Engineer: This site on a Streptococcus DNA-binding protein is mostly helical, with nonpolar side chains mixed among polar and charged ones. How does a nanobody cover the greasy parts while accommodating groups that would otherwise face water?

The target sequence: MQRLEVYKNYQHLYDLRMAILLNLSTIYLYNQDRNMCKQICYTLLEDAKNKKSYDRLAICYVRIGICTDDSKLIQKGFSLLELTDETSMLAHLKKEVETYHQPKEI

The starting nanobody: QVQLVESGGGLVQSGDSLRLSCTASGRSISIYEMGWYRQAPGKRRELVADIDTEGRTDYADSVKGRFTISRDNTKDTVYLQMNSLKPEDTAVYYCNALNTLTMNSYWGKGTQVTVSS

The two are predicted to dock like this:
């Protein structure tokens, strides 16, 4: 049925867009563009809430927390993963905080 | 997709050394942050050591000075040299590859390390 195939194609393109945005948020974080990283993560957060994706929720909470200096939001992201087997993702997000949430040191 | 196979586990005595290997197939490990994790019965899986794509390492406090992680990208293999083993190091040891751009990760099946007193 043609309409079912069109719907599947829109869903695939939407999911591809979310994957591209995740990669872009990583790039903007590493380049220390907090405003762009934050704005992208708000879009990803909305999608993660709709899909109930706990790993994407945690990534978004930690990165928004880094970009806005919100330690409570960072901890919220960590708490989502601490009861799971996503131990490598948790370890990596902790390193993102150590690297990108640090006070301004010259 | 990458597949990871750990080897080198076994039964050893307190104070012994053991070297774990993790060999990847399907993709080069050069693009992954590689790590060793362990899980004792009734406990959560925990980070032991990791090594990023540039060779920078990090260790759990409980293993610093005793364990060394290294990578050989030409062999698609990551190593964990474990010296001065203690009974509390007894666990299943898992290899992990993490793509930090996509946040996708891959796990090995694990290898048992048992340290008797």
């Amino acid at each position: 049925m043609q309409r079912l195939e069109v719907y599947k194609n829109y869903q695939h393109l939407y999911d591809l867009r979310m994957a591209i945005l995740l990669n872009l948020s990583t790039i903007y974080l590493y380049n220390q563009d907090r405003n762009m990283c934050k704005q992208i993560c708000y879009t990803l957060l909305e999608d993660a809430k709709n899909k109930k994706s706990y790993d994407r929720l945690a990534i978004c909470y930690v990165r928004i927390g880094i970009c806005t200096d919100d330690s409570k939001l960072i901890q919220k992201g960590f708490s989502l993963l601490e009861l799971t087997d996503e131990t490598s993702m948790l370890a990596h997000l902790k390193k993102e905080v150590e690297t990108y949430h640090q006070p301004k040191e010259i | 997709q990458v597949q990871l196979v750990e080897s080198g586990g076994g039964l050893v005595q307190s104070g012994d050394s053991l070297r774990l290997s993790c060999t990847a197939s399907g993709r080069s490990i050069s693009i992954y942050e590689m790590g060793w994790y362990r899980q004792a019965p009734g406990k959560r899986r925990e980070l032991v050591a990791d090594i990023d794509t540039e060779g920078r390492t990090d260790y759990a406090d409980s293993v610093k000075g005793r364990f060394t992680i290294s990578r050989d990208n030409t062999k698609d293999t990551v190593y964990l040299q474990m010296n001065s083993l203690k009974p509390e190091d007894t666990a299943v040891y898992y290899c992990n590859a993490l793509n930090t751009l996509t946040m996708n990760s891959y796990w090995g099946k694990g290898t048992q390390v048992t340290v008797s007193s």

Analyst: We can take it variant by variant, comparing each with the reference, the best design so far. All structures and outcomes here come from computer prediction, with nothing measured in a lab. Numbering is sequential along each chain, rather than by an antibody scheme.

Engineer: What happens with D50E in CDR2, together with N96D and T100S in CDR3?

Analyst: Predicted binding is greatly reduced. In the reference, Asp50 forms a salt bridge with target Lys95, Asn96 hydrogen-bonds to target Ser88, and Thr100 rests against target His92. The variant has no reliable pose, and the three mutations can't be judged separately.

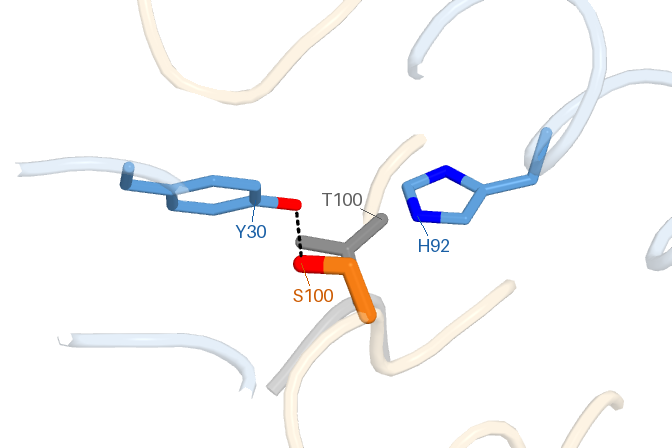
T100S near target Tyr30 and His92, with the old side chain gray, the new one orange and target residues blue. Throughout, dashed lines are the polar contacts of just the one model drawn; only those that persist from model to model count as bonds in the text.

Engineer: And N96Y alone?

Analyst: It is predicted to bind far more weakly, with no dependable placement. Asn96 fits against target Ser88 as well as hydrogen-bonding to it, so an aromatic ring may be too bulky there.

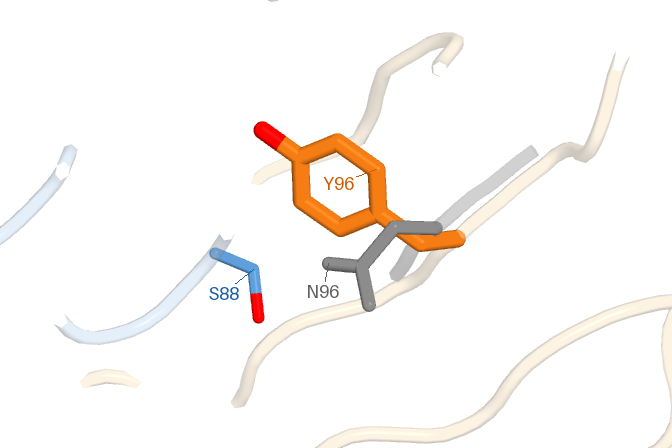
N96Y beside target Ser88.

Engineer: What about S105N, later in CDR3?

Analyst: Predicted binding is essentially unchanged. Ser105 only grazes target Glu86 and Ser88. Asparagine adds a hydrogen bond to Glu86, perhaps merely replacing bonds to water. Serine stays.

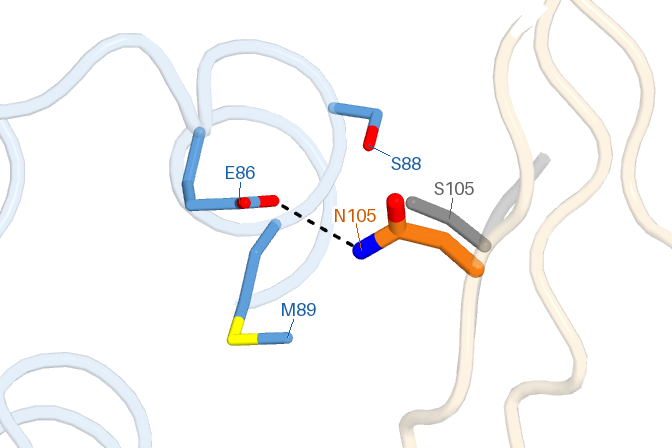
S105N with target Glu86, Ser88 and Met89.

Engineer: Suppose we combine E54D in CDR2 with T102P and N104Q in CDR3.

Analyst: The modelled interaction gets weaker. Neither acid at binder position 54 has a lasting contact. Pro102 brushes target Asn23, where threonine also brushed Leu22, and Gln104 newly grazes target Met89. Binder Leu101 loses its backbone hydrogen bond to target Thr26 and its packing on Ile27, suggesting a shifted loop, though no single mutation can be blamed.

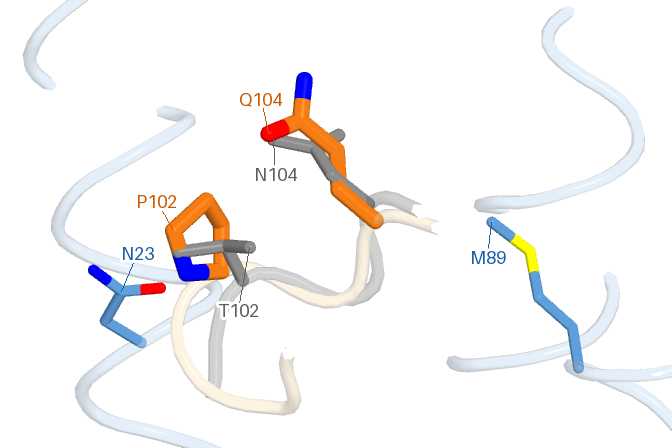
T102P and N104Q with target Asn23 and Met89.

Engineer: What does L101N do in CDR3?

Analyst: It is predicted to destabilize the complex severely, leaving the pose uncertain. Leu101 lies across target Asn23, Thr26 and Ile27. Asparagine is similar in size but polar, so the loss of nonpolar surface probably matters.

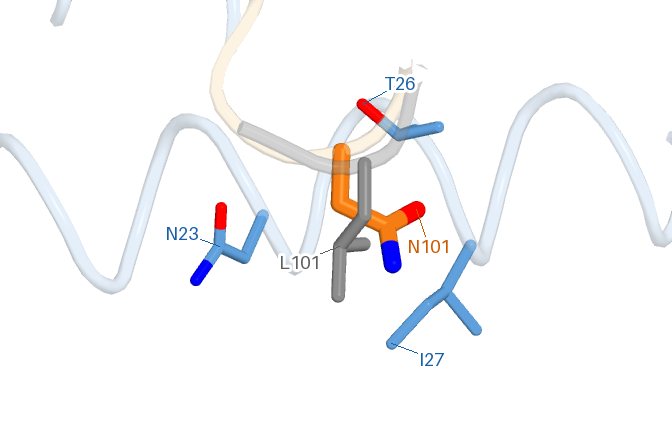
L101N with target Asn23, Thr26 and Ile27.

Engineer: And D58E in CDR2?

Analyst: Predicted binding stays about level. Asp58 has no persistent partner. The longer glutamate reaches target Lys95 but also approaches target Glu98, so attraction and repulsion may cancel. It isn't kept.

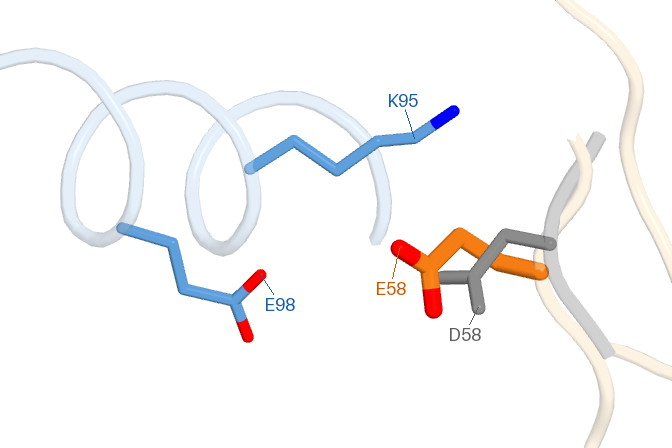
D58E with target Lys95 and Glu98.

Engineer: How does S105F fare?

Analyst: Predicted binding is much weaker, and no trustworthy pose emerges. Serine and asparagine both sit acceptably by target Glu86, so a large nonpolar ring probably suits this polar spot poorly.

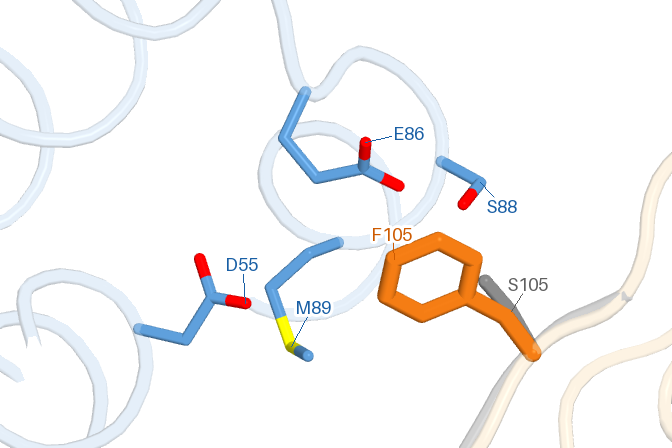
S105F with target Asp55, Glu86, Ser88 and Met89.

Engineer: What about D58W, T100Q and L101Q together?

Analyst: The modelled interaction weakens sharply. Asp58 has no stable contact to lose, whereas Thr100 meets target His92 and Leu101 covers the patch around target Ile27. A polar amide at 101 echoes L101N, but with three mutations and an unresolved pose, the cause stays open.

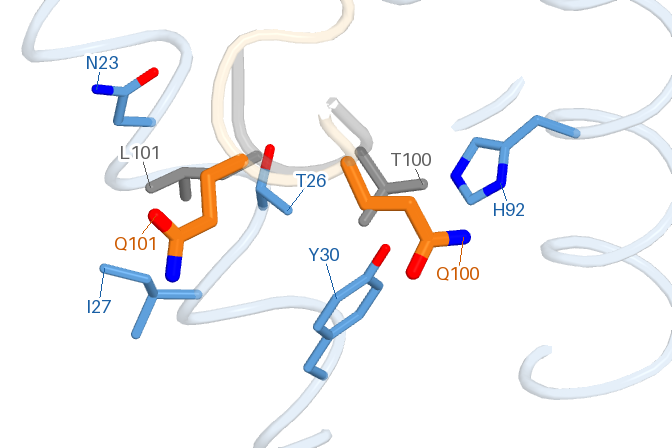
L101Q and T100Q laid onto the reference pose, with target Asn23, Thr26, Ile27, Tyr30 and His92.

Engineer: And L101H?

Analyst: Predicted binding is reduced. Histidine keeps the packing on target Asn23 and Thr26 and the backbone hydrogen bond to Thr26, and binder Thr100 gains a hydrogen bond to target Tyr30. But contact with target Ile27 disappears, suggesting that this nonpolar contact is worth more than the added bond.

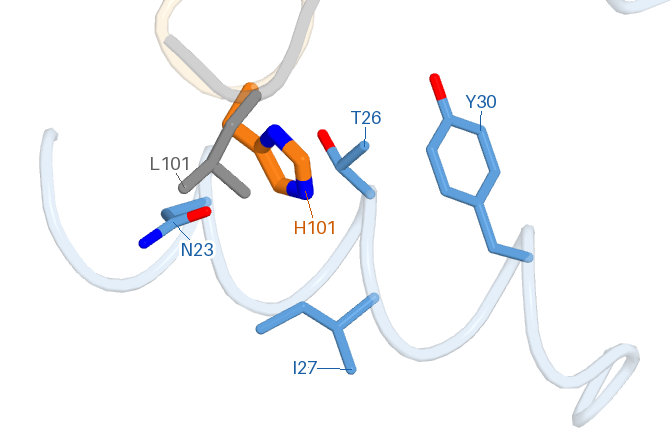
L101H with target Asn23, Thr26, Ile27 and Tyr30.

Engineer: What comes of D50Y?

Analyst: It is predicted to bind more weakly. Neutral tyrosine can't reproduce the salt bridge from Asp50 to target Lys95. With the pose in doubt, lost charge and added bulk are both plausible causes.

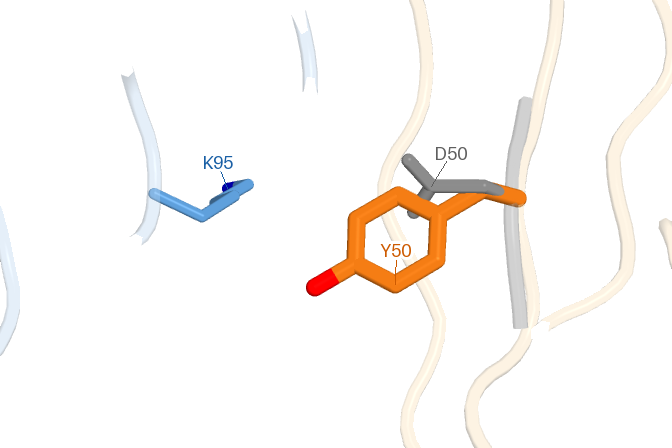
D50Y beside target Lys95.

Engineer: What about L98N in CDR3?

Analyst: Predicted binding drops steeply, with no convincing pose. Binder Leu98 presses against target His92, whose ring probably favors a hydrocarbon neighbor over an amide that must shed water.

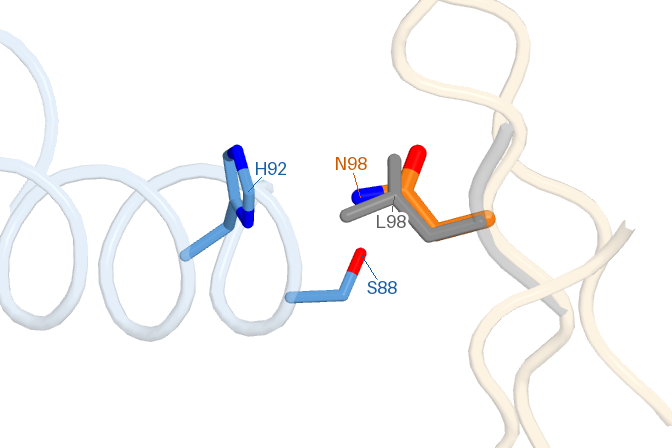
L98N laid onto the reference pose, with target Ser88 and His92.

Engineer: And N96H?

Analyst: The modelled interaction gets weaker. Histidine preserves both the hydrogen bond and the packing with target Ser88, but binder Met103 trades target Leu93 for Leu22. As with tyrosine, a ring may be too large here, in this case nudging the loop.

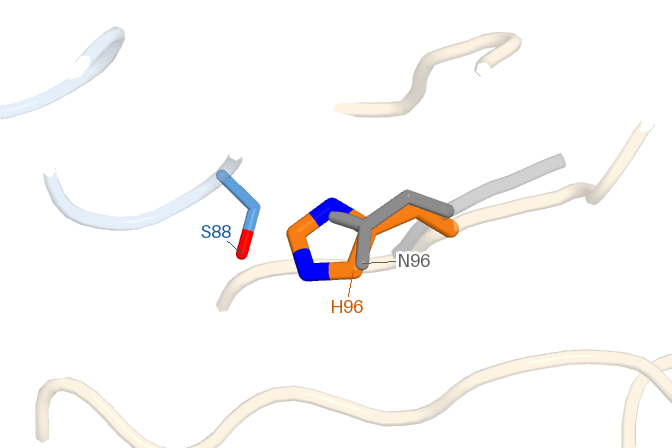
N96H beside target Ser88.

Engineer: What does T102G do?

Analyst: Predicted binding is improved, and this becomes the reference. Glycine, like threonine, only skims target Leu22 and Asn23, but binder Ser105 gains hydrogen bonds to target Glu86 and Ser88. Removing the branched side chain may let CDR3 settle more comfortably.

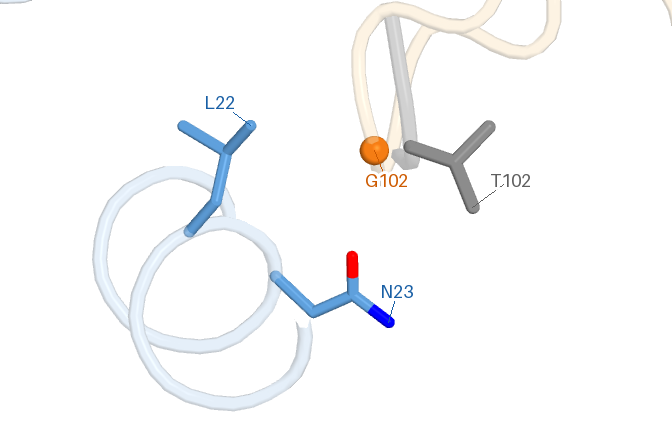
T102G with target Leu22 and Asn23.

Engineer: How about E33Q in CDR1, with L101Q and M103N in CDR3?

Analyst: Together they are predicted to destabilize the complex greatly, and no clear pose remains. In the reference, Glu33 hydrogen-bonds to target His92 and pairs with Lys95, while Met103 nestles among target Ile59, Met89, His92 and Leu93. Making both Met103 and Leu101 polar plausibly hurts, though no mutation is isolated.

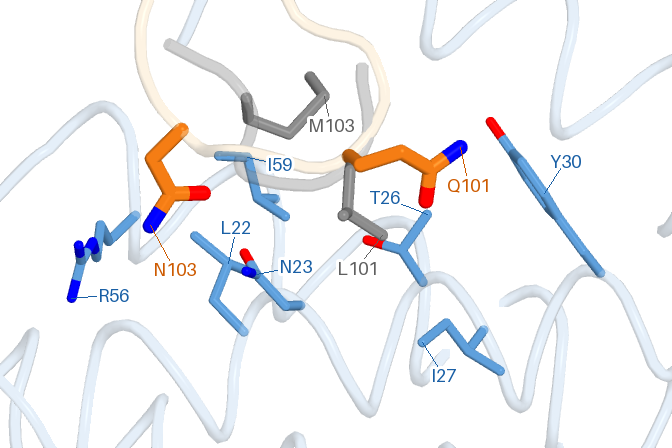
L101Q and M103N laid onto the reference pose, with target residues including Thr26, Ile27 and Ile59.

Engineer: And T100L, L101W and G102P together?

Analyst: This variant is predicted to bind more tightly and becomes the reference. Leu100 keeps threonine's contact with target His92. Trp101 covers target Asn23, Thr26 and Ile27 and extends to Tyr30, though the backbone bond to Thr26 goes. Pro102 now sits against target Leu22.

Elsewhere, binder Arg45 packs against target Asp85 and hydrogen-bonds to its backbone, and the Met103 backbone bonds to target Arg56. Binder Glu33 loses both its partners, and binder Arg44 releases the backbone of target Glu82. Broader nonpolar coverage may outweigh those losses, but the credit belongs to the set: Pro102 also appears in an earlier combination with weaker predicted binding.

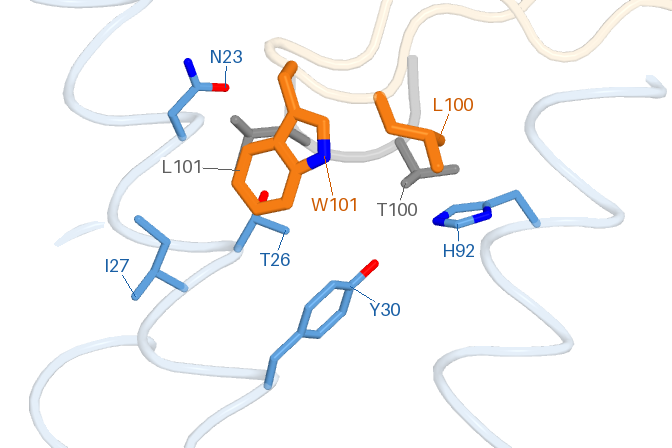
L101W and T100L with target Asn23, Thr26, Ile27, Tyr30 and His92.

Engineer: What about E33K?

Analyst: Predicted binding is stronger, so the mutation is kept. Glu33 has no regular partner by now. Lysine brings a like charge near target Lys95, and the hydrogen bonds from binder Met103 and Asn104 to target Arg56 vanish. These contacts don't explain the gain.

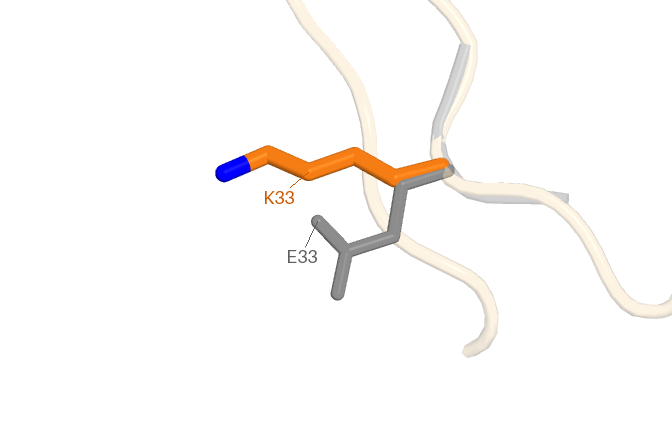
E33K, with no target residue close enough to be drawn.

Engineer: Which design comes out best overall?

Analyst: That one, carrying E33K, T100L, L101W and T102P. Its predicted binding is far stronger than the starting nanobody's, with a confidently modelled interface.

Its sequence: QVQLVESGGGLVQSGDSLRLSCTASGRSISIYKMGWYRQAPGKRRELVADIDTEGRTDYADSVKGRFTISRDNTKDTVYLQMNSLKPEDTAVYYCNALNLWPMNSYWGKGTQVTVSS

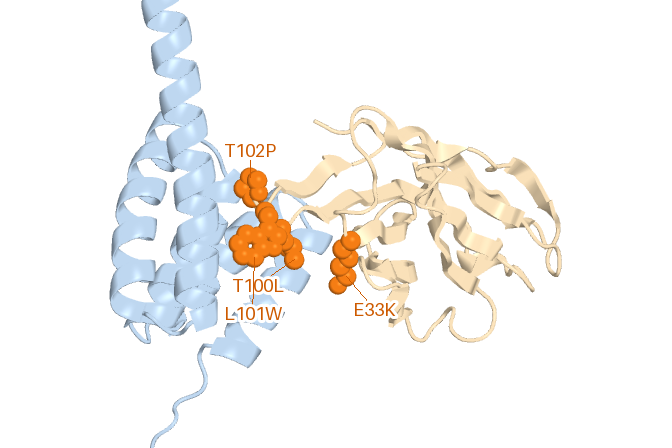
The whole final complex, target pale blue and binder pale orange, with side chains that differ from the start as orange spheres.

Engineer: So what does this target want from a binder?

Analyst: The predictions favor a largely nonpolar CDR3: Leu98 and Leu100 on target His92, Trp101 across target Asn23, Thr26, Ile27 and Tyr30, Pro102 on target Leu22, and Met103 among target Ile59, Met89, His92 and Leu93. Support for the new residues at 100 to 102 applies to them as a group.

Beside that core, they favor compact polar side chains, with Asn96 bonding to target Ser88 and Ser105 to both Glu86 and Ser88. The framework contributes Tyr37 against target Thr87 and Ser88, Arg45 in a salt bridge with target Asp85, and Trp107 hydrogen-bonded to target Glu86. Lys33 is favored in this setting, for unclear reasons.

They argue against polar replacements at binder positions 98 and 101, and against rings at 50, 96 and 105. An extra hydrogen bond alone doesn't ensure stronger predicted binding, especially when nonpolar packing is lost with it.